# Mutating a nanobody against a Shewanella DUF2441 protein

Our target is a DUF2441 domain-containing protein from Shewanella.

Target sequence: MATYFTVDRSGTLLPESIINLRIDYSKIHIYAIENLITTEELINRTHQLYPDGLSNFGVQYLHEHNLIVKDTQTRQSLNFAPHIPVLEGIFEQVRLNEFPERPSRMQSMFGWCTKPDAVVFKEAHGNVHNIFEVHSGNAFIADQNLLYLGASIMGTYEFARKYWSGDRSNNYKPEAVIPLPSDIGVVVI

Starting nanobody, numbered sequentially along the chain: EVQLVESGGGLVQPGGSLRLSCAASGFTFSNYEMSWVRQAPGKGLEWVSYIDRGGSFINYADSVKGRFTISRDNSKNTLYLQMNSLRAEDTASYYCAREDYSMGPSLVWGQGTLVTVSS

Every structure and outcome here comes from a computer prediction, not a laboratory measurement.

## 1. Y101T+V108L

We begin in the binder's CDR3 with Y101T+V108L, which is predicted to weaken binding. In the starting design, Y101 hydrogen-bonds to target H83 and rests against I84, while binder V108 touches target A124 and H125. The variant cannot be placed reliably, so we can't tell which mutation hurts. The start remains the running best.

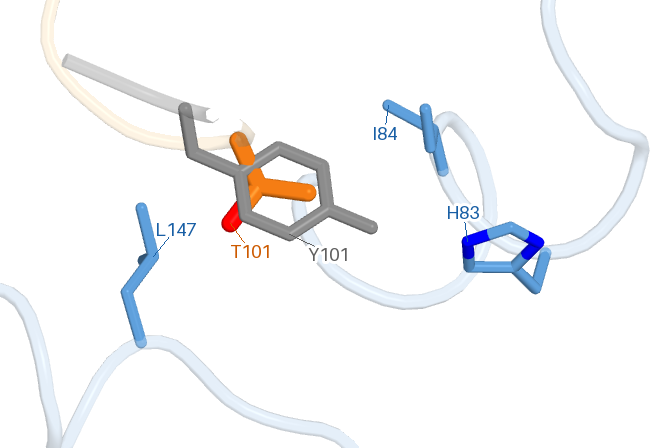
Y101T near target H83, I84 and L147, with the old side chain gray, the new one orange and target residues blue. Throughout, dashed lines are the polar contacts of just the one model drawn; the description keeps to bonds found in a majority of the models.

## 2. Y32N+S106N

Y32N+S106N, in CDR1 and CDR3, is computed to be unfavorable. Both original residues make hydrogen bonds: Y32 to target K173, and S106 to target R9 and H125. Asparagine is polar too, but its reach may suit neither site. Without a trustworthy pose, that stays a guess.

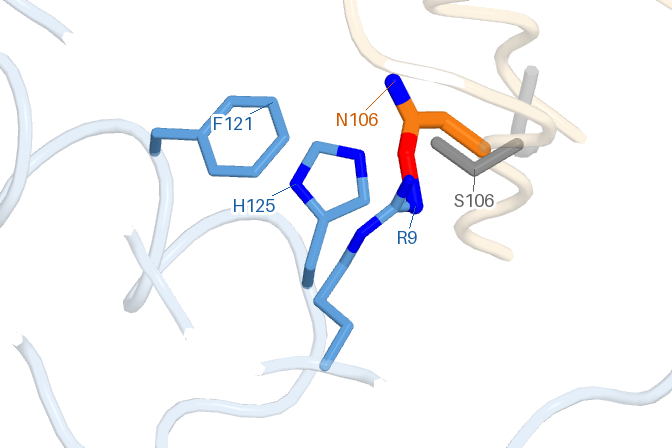
S106N beside target R9, F121 and H125.

## 3. S56G+D100E

With S56G+D100E, in CDR2 and CDR3, predicted binding is essentially unchanged. Position 56 gives up only a glancing touch with target A151. The longer E100 still lies against target F121 and H125, but swaps a hydrogen bond to H125 for a salt bridge with target K173. That may be an even trade, and we keep the start.

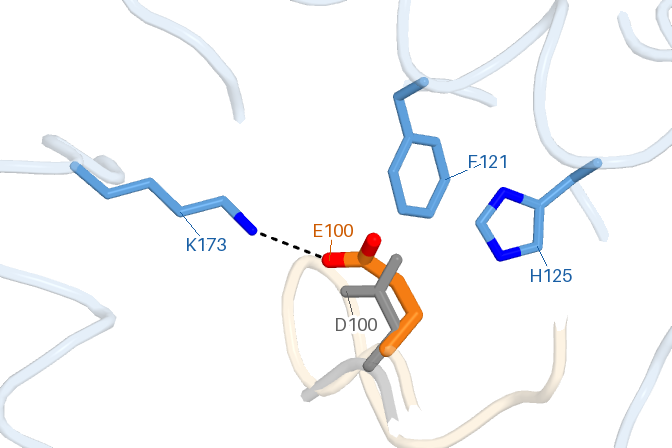
D100E among target F121, H125 and K173.

## 4. D52H+R53I

Predicted binding is weaker for the CDR2 pair D52H+R53I. Both original residues lean on target Y148. D52 also hydrogen-bonds to it, and R53 bonds to the backbone of target N145, something isoleucine's side chain cannot do. But the variant's placement is uncertain, and either mutation could be responsible.

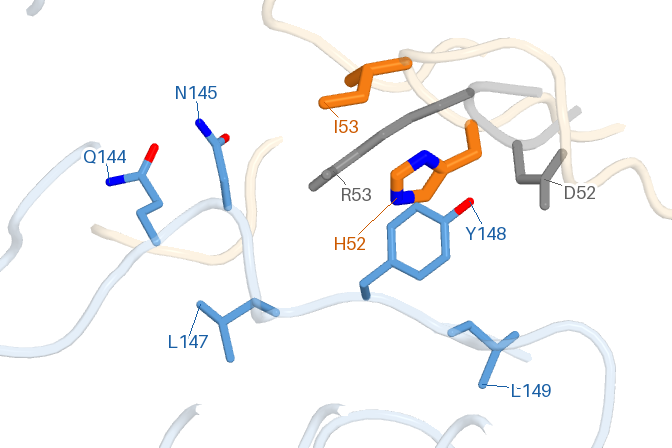
D52H+R53I near target N145, Y148 and L149.

## 5. Y32R+E99L

Y32R+E99L, spanning CDR1 and CDR3, is predicted to weaken binding. Y32 hydrogen-bonds to target K173, so arginine might bring like charges together. Binder E99 only grazes target H83 and I84. We get no dependable structure to separate the effects.

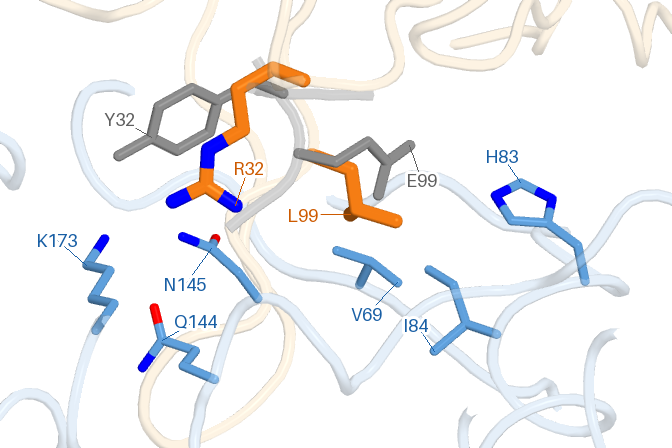
Y32R+E99L with target H83, I84 and K173.

## 6. P105F

Now P105F, in CDR3, is predicted to strengthen binding greatly. Proline sits against target F57, Y61 and L67. Phenylalanine instead meets target I84, and its backbone hydrogen-bonds to target R9. A larger hydrophobic side chain and a freer backbone plausibly seat the loop better, even though binder D100 loses its bond to target H125. This becomes the running best.

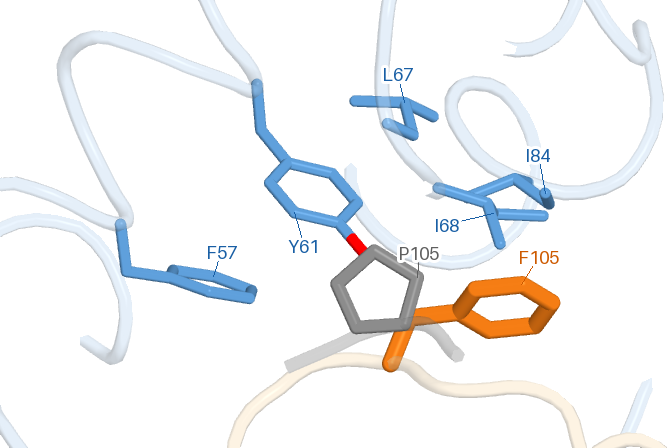
P105F amid target F57, Y61, L67 and I84.

## 7. Y50R+F105N

Y50R+F105N, in CDR2 and CDR3, is computed to be unfavorable. Position 50 keeps touching target H83. N105, however, loses the backbone bond to target R9 and merely skims I84 and its neighbors. A small polar residue probably suits this greasy patch poorly, although R50 may share the blame.

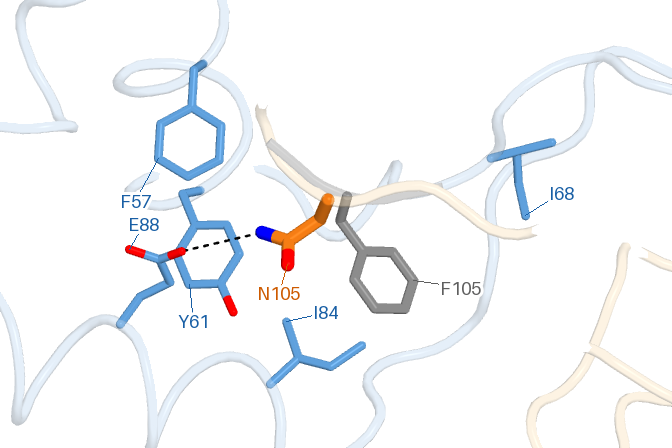
F105N near target F57, Y61 and I84.

## 8. R98I

At the base of CDR3, R98I makes predicted binding far weaker. Notice that R98 hardly reaches target A124 and H125, so its contacts don't explain this, and the variant has no reliable pose. Perhaps arginine supports the loop's shape.

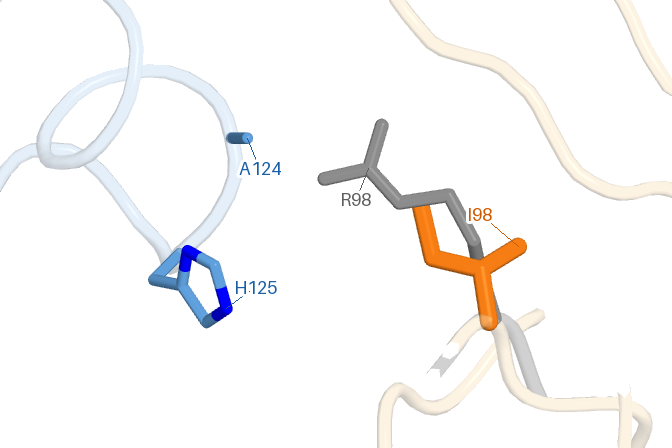
R98I, laid onto the earlier design's pose, beside target A124 and H125.

## 9. D52N

D52N, in CDR2, is computed to be favorable. Asparagine preserves the packing and hydrogen bond with target Y148 and adds a bond to the backbone of target L149. Its amide can donate a hydrogen where aspartate's carboxylate cannot, which likely helps. Next door, binder R53 gains a bond to the backbone of target L147. Binder E33 and L45 lose some packing, but N52 joins F105 in the running best.

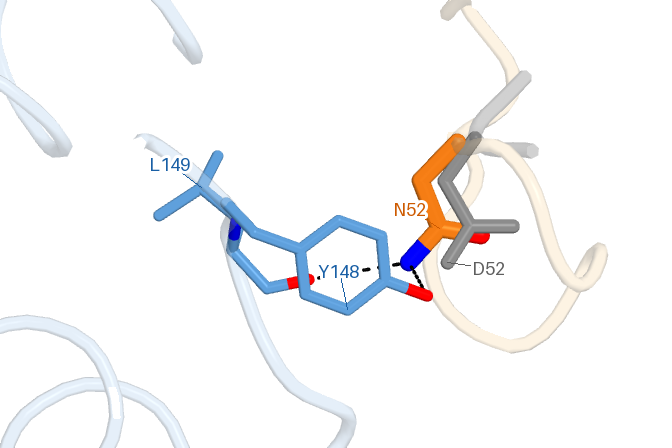
D52N beside target Y148 and L149.

## 10. R98Y

Back in CDR3, R98Y is predicted to weaken binding sharply. Tyrosine, like arginine, only brushes target A124. Farther away, binder Y32 loses its bond to target K173, R53 its bond to target L147, and V37 its packing with target L78. Together with R98I, this suggests that arginine helps organize the binding surface indirectly.

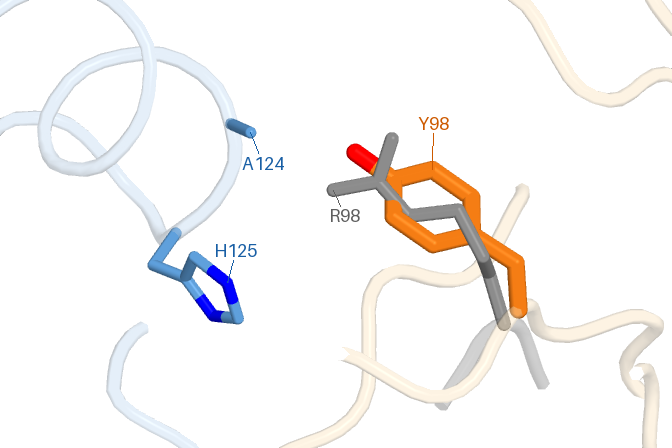
R98Y next to target A124 and H125.

## 11. S56R+F105Y

For S56R+F105Y, in CDR2 and CDR3, predicted binding is weaker. Position 56 stays at the fringe, near target A151. Y105 lies against target Y61, V69 and I84 without the backbone bond to R9, and binder R53 lets go of target L147. The added hydroxyl may shift the loop, but we can't isolate it from S56R.

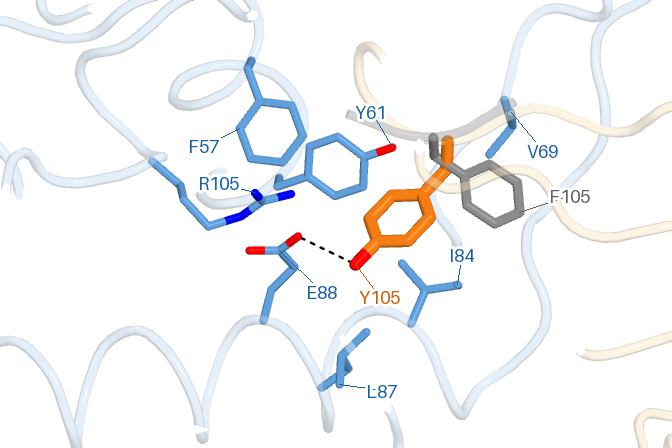
F105Y among target Y61, V69 and I84.

## 12. F105P

F105P restores the original CDR3 residue and is computed to be unfavorable. Proline finds hydrophobic company in target F57, F80 and I84, yet the backbone bond to target R9 disappears. So simply touching this patch seems insufficient, and phenylalanine is preferred with either aspartate or asparagine at binder position 52.

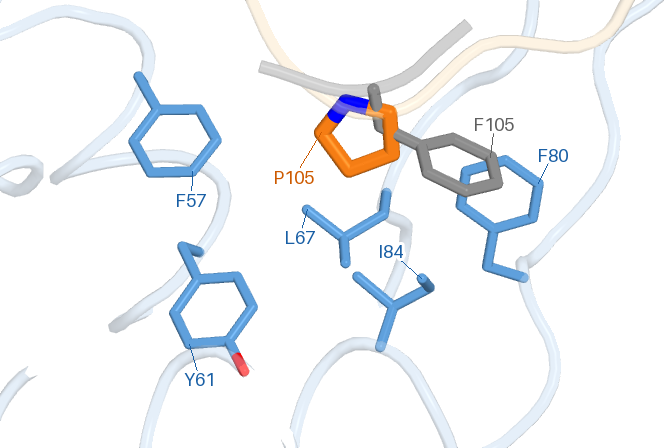
F105P near target F57, F80 and I84.

## 13. R53G+F105Y

Predicted binding is much weaker with R53G+F105Y, in CDR2 and CDR3. This time Y105 keeps the backbone bond to target R9 and contacts L67 and I84. Glycine bonds to target Y148 through its own backbone, but gives up arginine's packing and its bonds to the target backbone at N145 and L147. That points toward R53G, though we never see it alone.

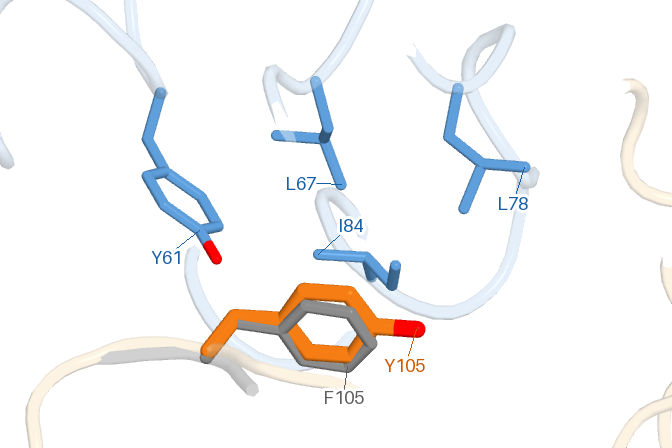
F105Y with target Y61, L67, L78 and I84.

## 14. Y101L+S102G

Y101L+S102G, in the middle of CDR3, is predicted to strengthen binding. Leucine retains tyrosine's contact with target L147 but drops L87 and Q144, while glycine gives up serine's packing against target W112 and F121.

Those losses don't explain a gain. Elsewhere, though, binder D100 regains its bond to target H125, and binder E33 and L45 recover their packing. Smaller side chains may let the loop settle. Both mutations enter the running best, and neither can claim sole credit.

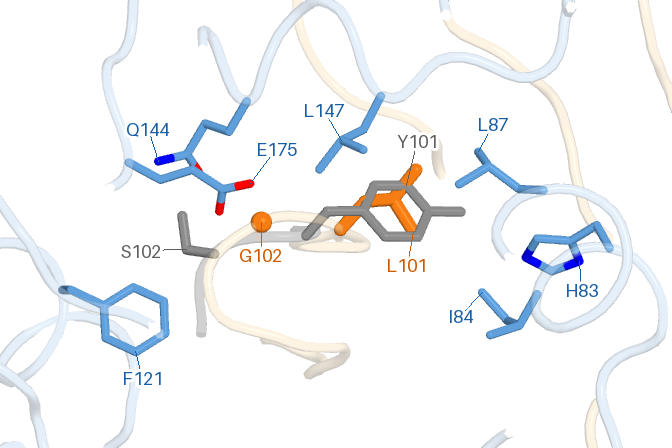
Y101L+S102G amid target L87, F121, Q144 and L147.

## 15. Y50E

In CDR2, Y50E is computed to be strongly unfavorable. Glutamate keeps the contact with target H83 and even adds a hydrogen bond. But binder E99 loses its packing on that histidine, and binder N52 its bond to target L149. Another acid near E99, or the missing aromatic ring, may cost more than the new bond repays.

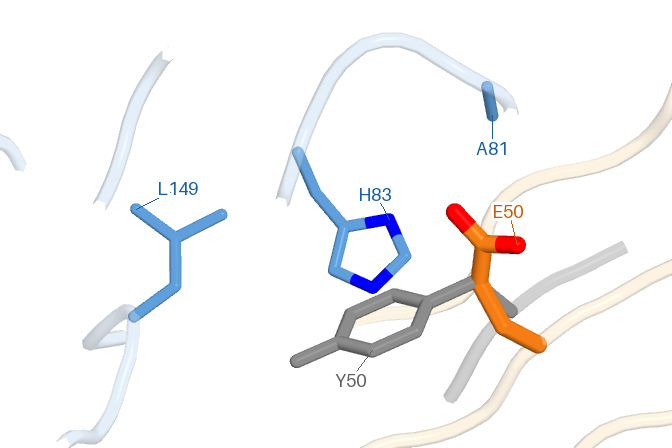
Y50E beside target A81, H83 and L149.

## 16. N59W+M103Q

With N59W+M103Q, in CDR2 and CDR3, predicted binding is stronger. Where N59 scarcely reaches target P82, tryptophan's broad ring covers both A81 and P82. Q103 keeps methionine's place against target F110, G111 and W112, along with its backbone bonds to target R9 and E175. It also adds hydrogen bonds to target W112 and the G111 backbone, suggesting that this site welcomes a polar tip. Either mutation could drive the gain, and both carry forward.

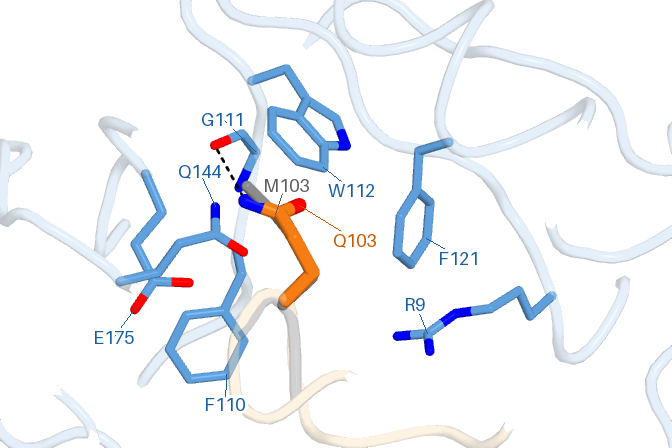
M103Q among target R9, F110, G111, W112 and E175.

## What this target wants

The best design overall carries D52N+N59W+Y101L+S102G+M103Q+P105F. Its interface is confidently modelled, and its predicted binding is far stronger than the start's.

Final sequence: EVQLVESGGGLVQPGGSLRLSCAASGFTFSNYEMSWVRQAPGKGLEWVSYINRGGSFIWYADSVKGRFTISRDNSKNTLYLQMNSLRAEDTASYYCAREDLGQGFSLVWGQGTLVTVSS

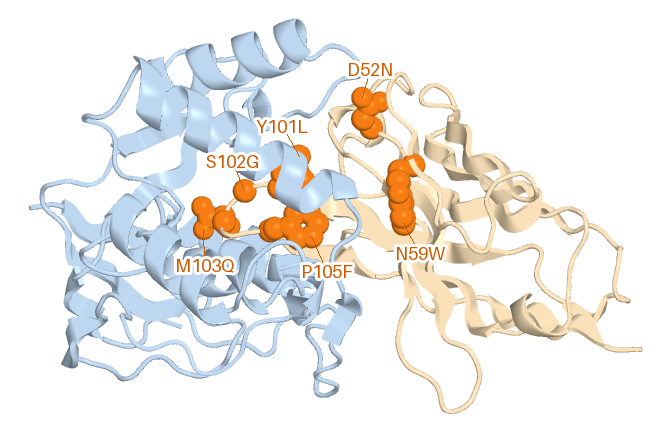
The whole final complex, with the target pale blue, the binder pale orange and side chains that differ from the start as orange spheres.

In the binder's CDR3, the predictions favor phenylalanine at 105, which ends up against hydrophobic target L67 and I84, though without its earlier bond to R9. They also favor leucine at 101 paired with glycine at 102, and glutamine at 103 paired with CDR2's tryptophan at 59. Binder D100 and S106 supply hydrogen bonds to target H125, as Y32 in CDR1 does to target K173.

In CDR2, they favor hydrogen-bond donors, N52 and R53, facing the target backbone around Y148. The binder's framework contributes too, with V37, L45 and W47 forming a hydrophobic surface against target L78.

Finally, the predictions argue against glutamate at binder position 50, proline at 105 and, less cleanly, removing R53 or Y32. They also favor keeping R98: it makes little contact with the target, yet both replacements are predicted to weaken binding greatly.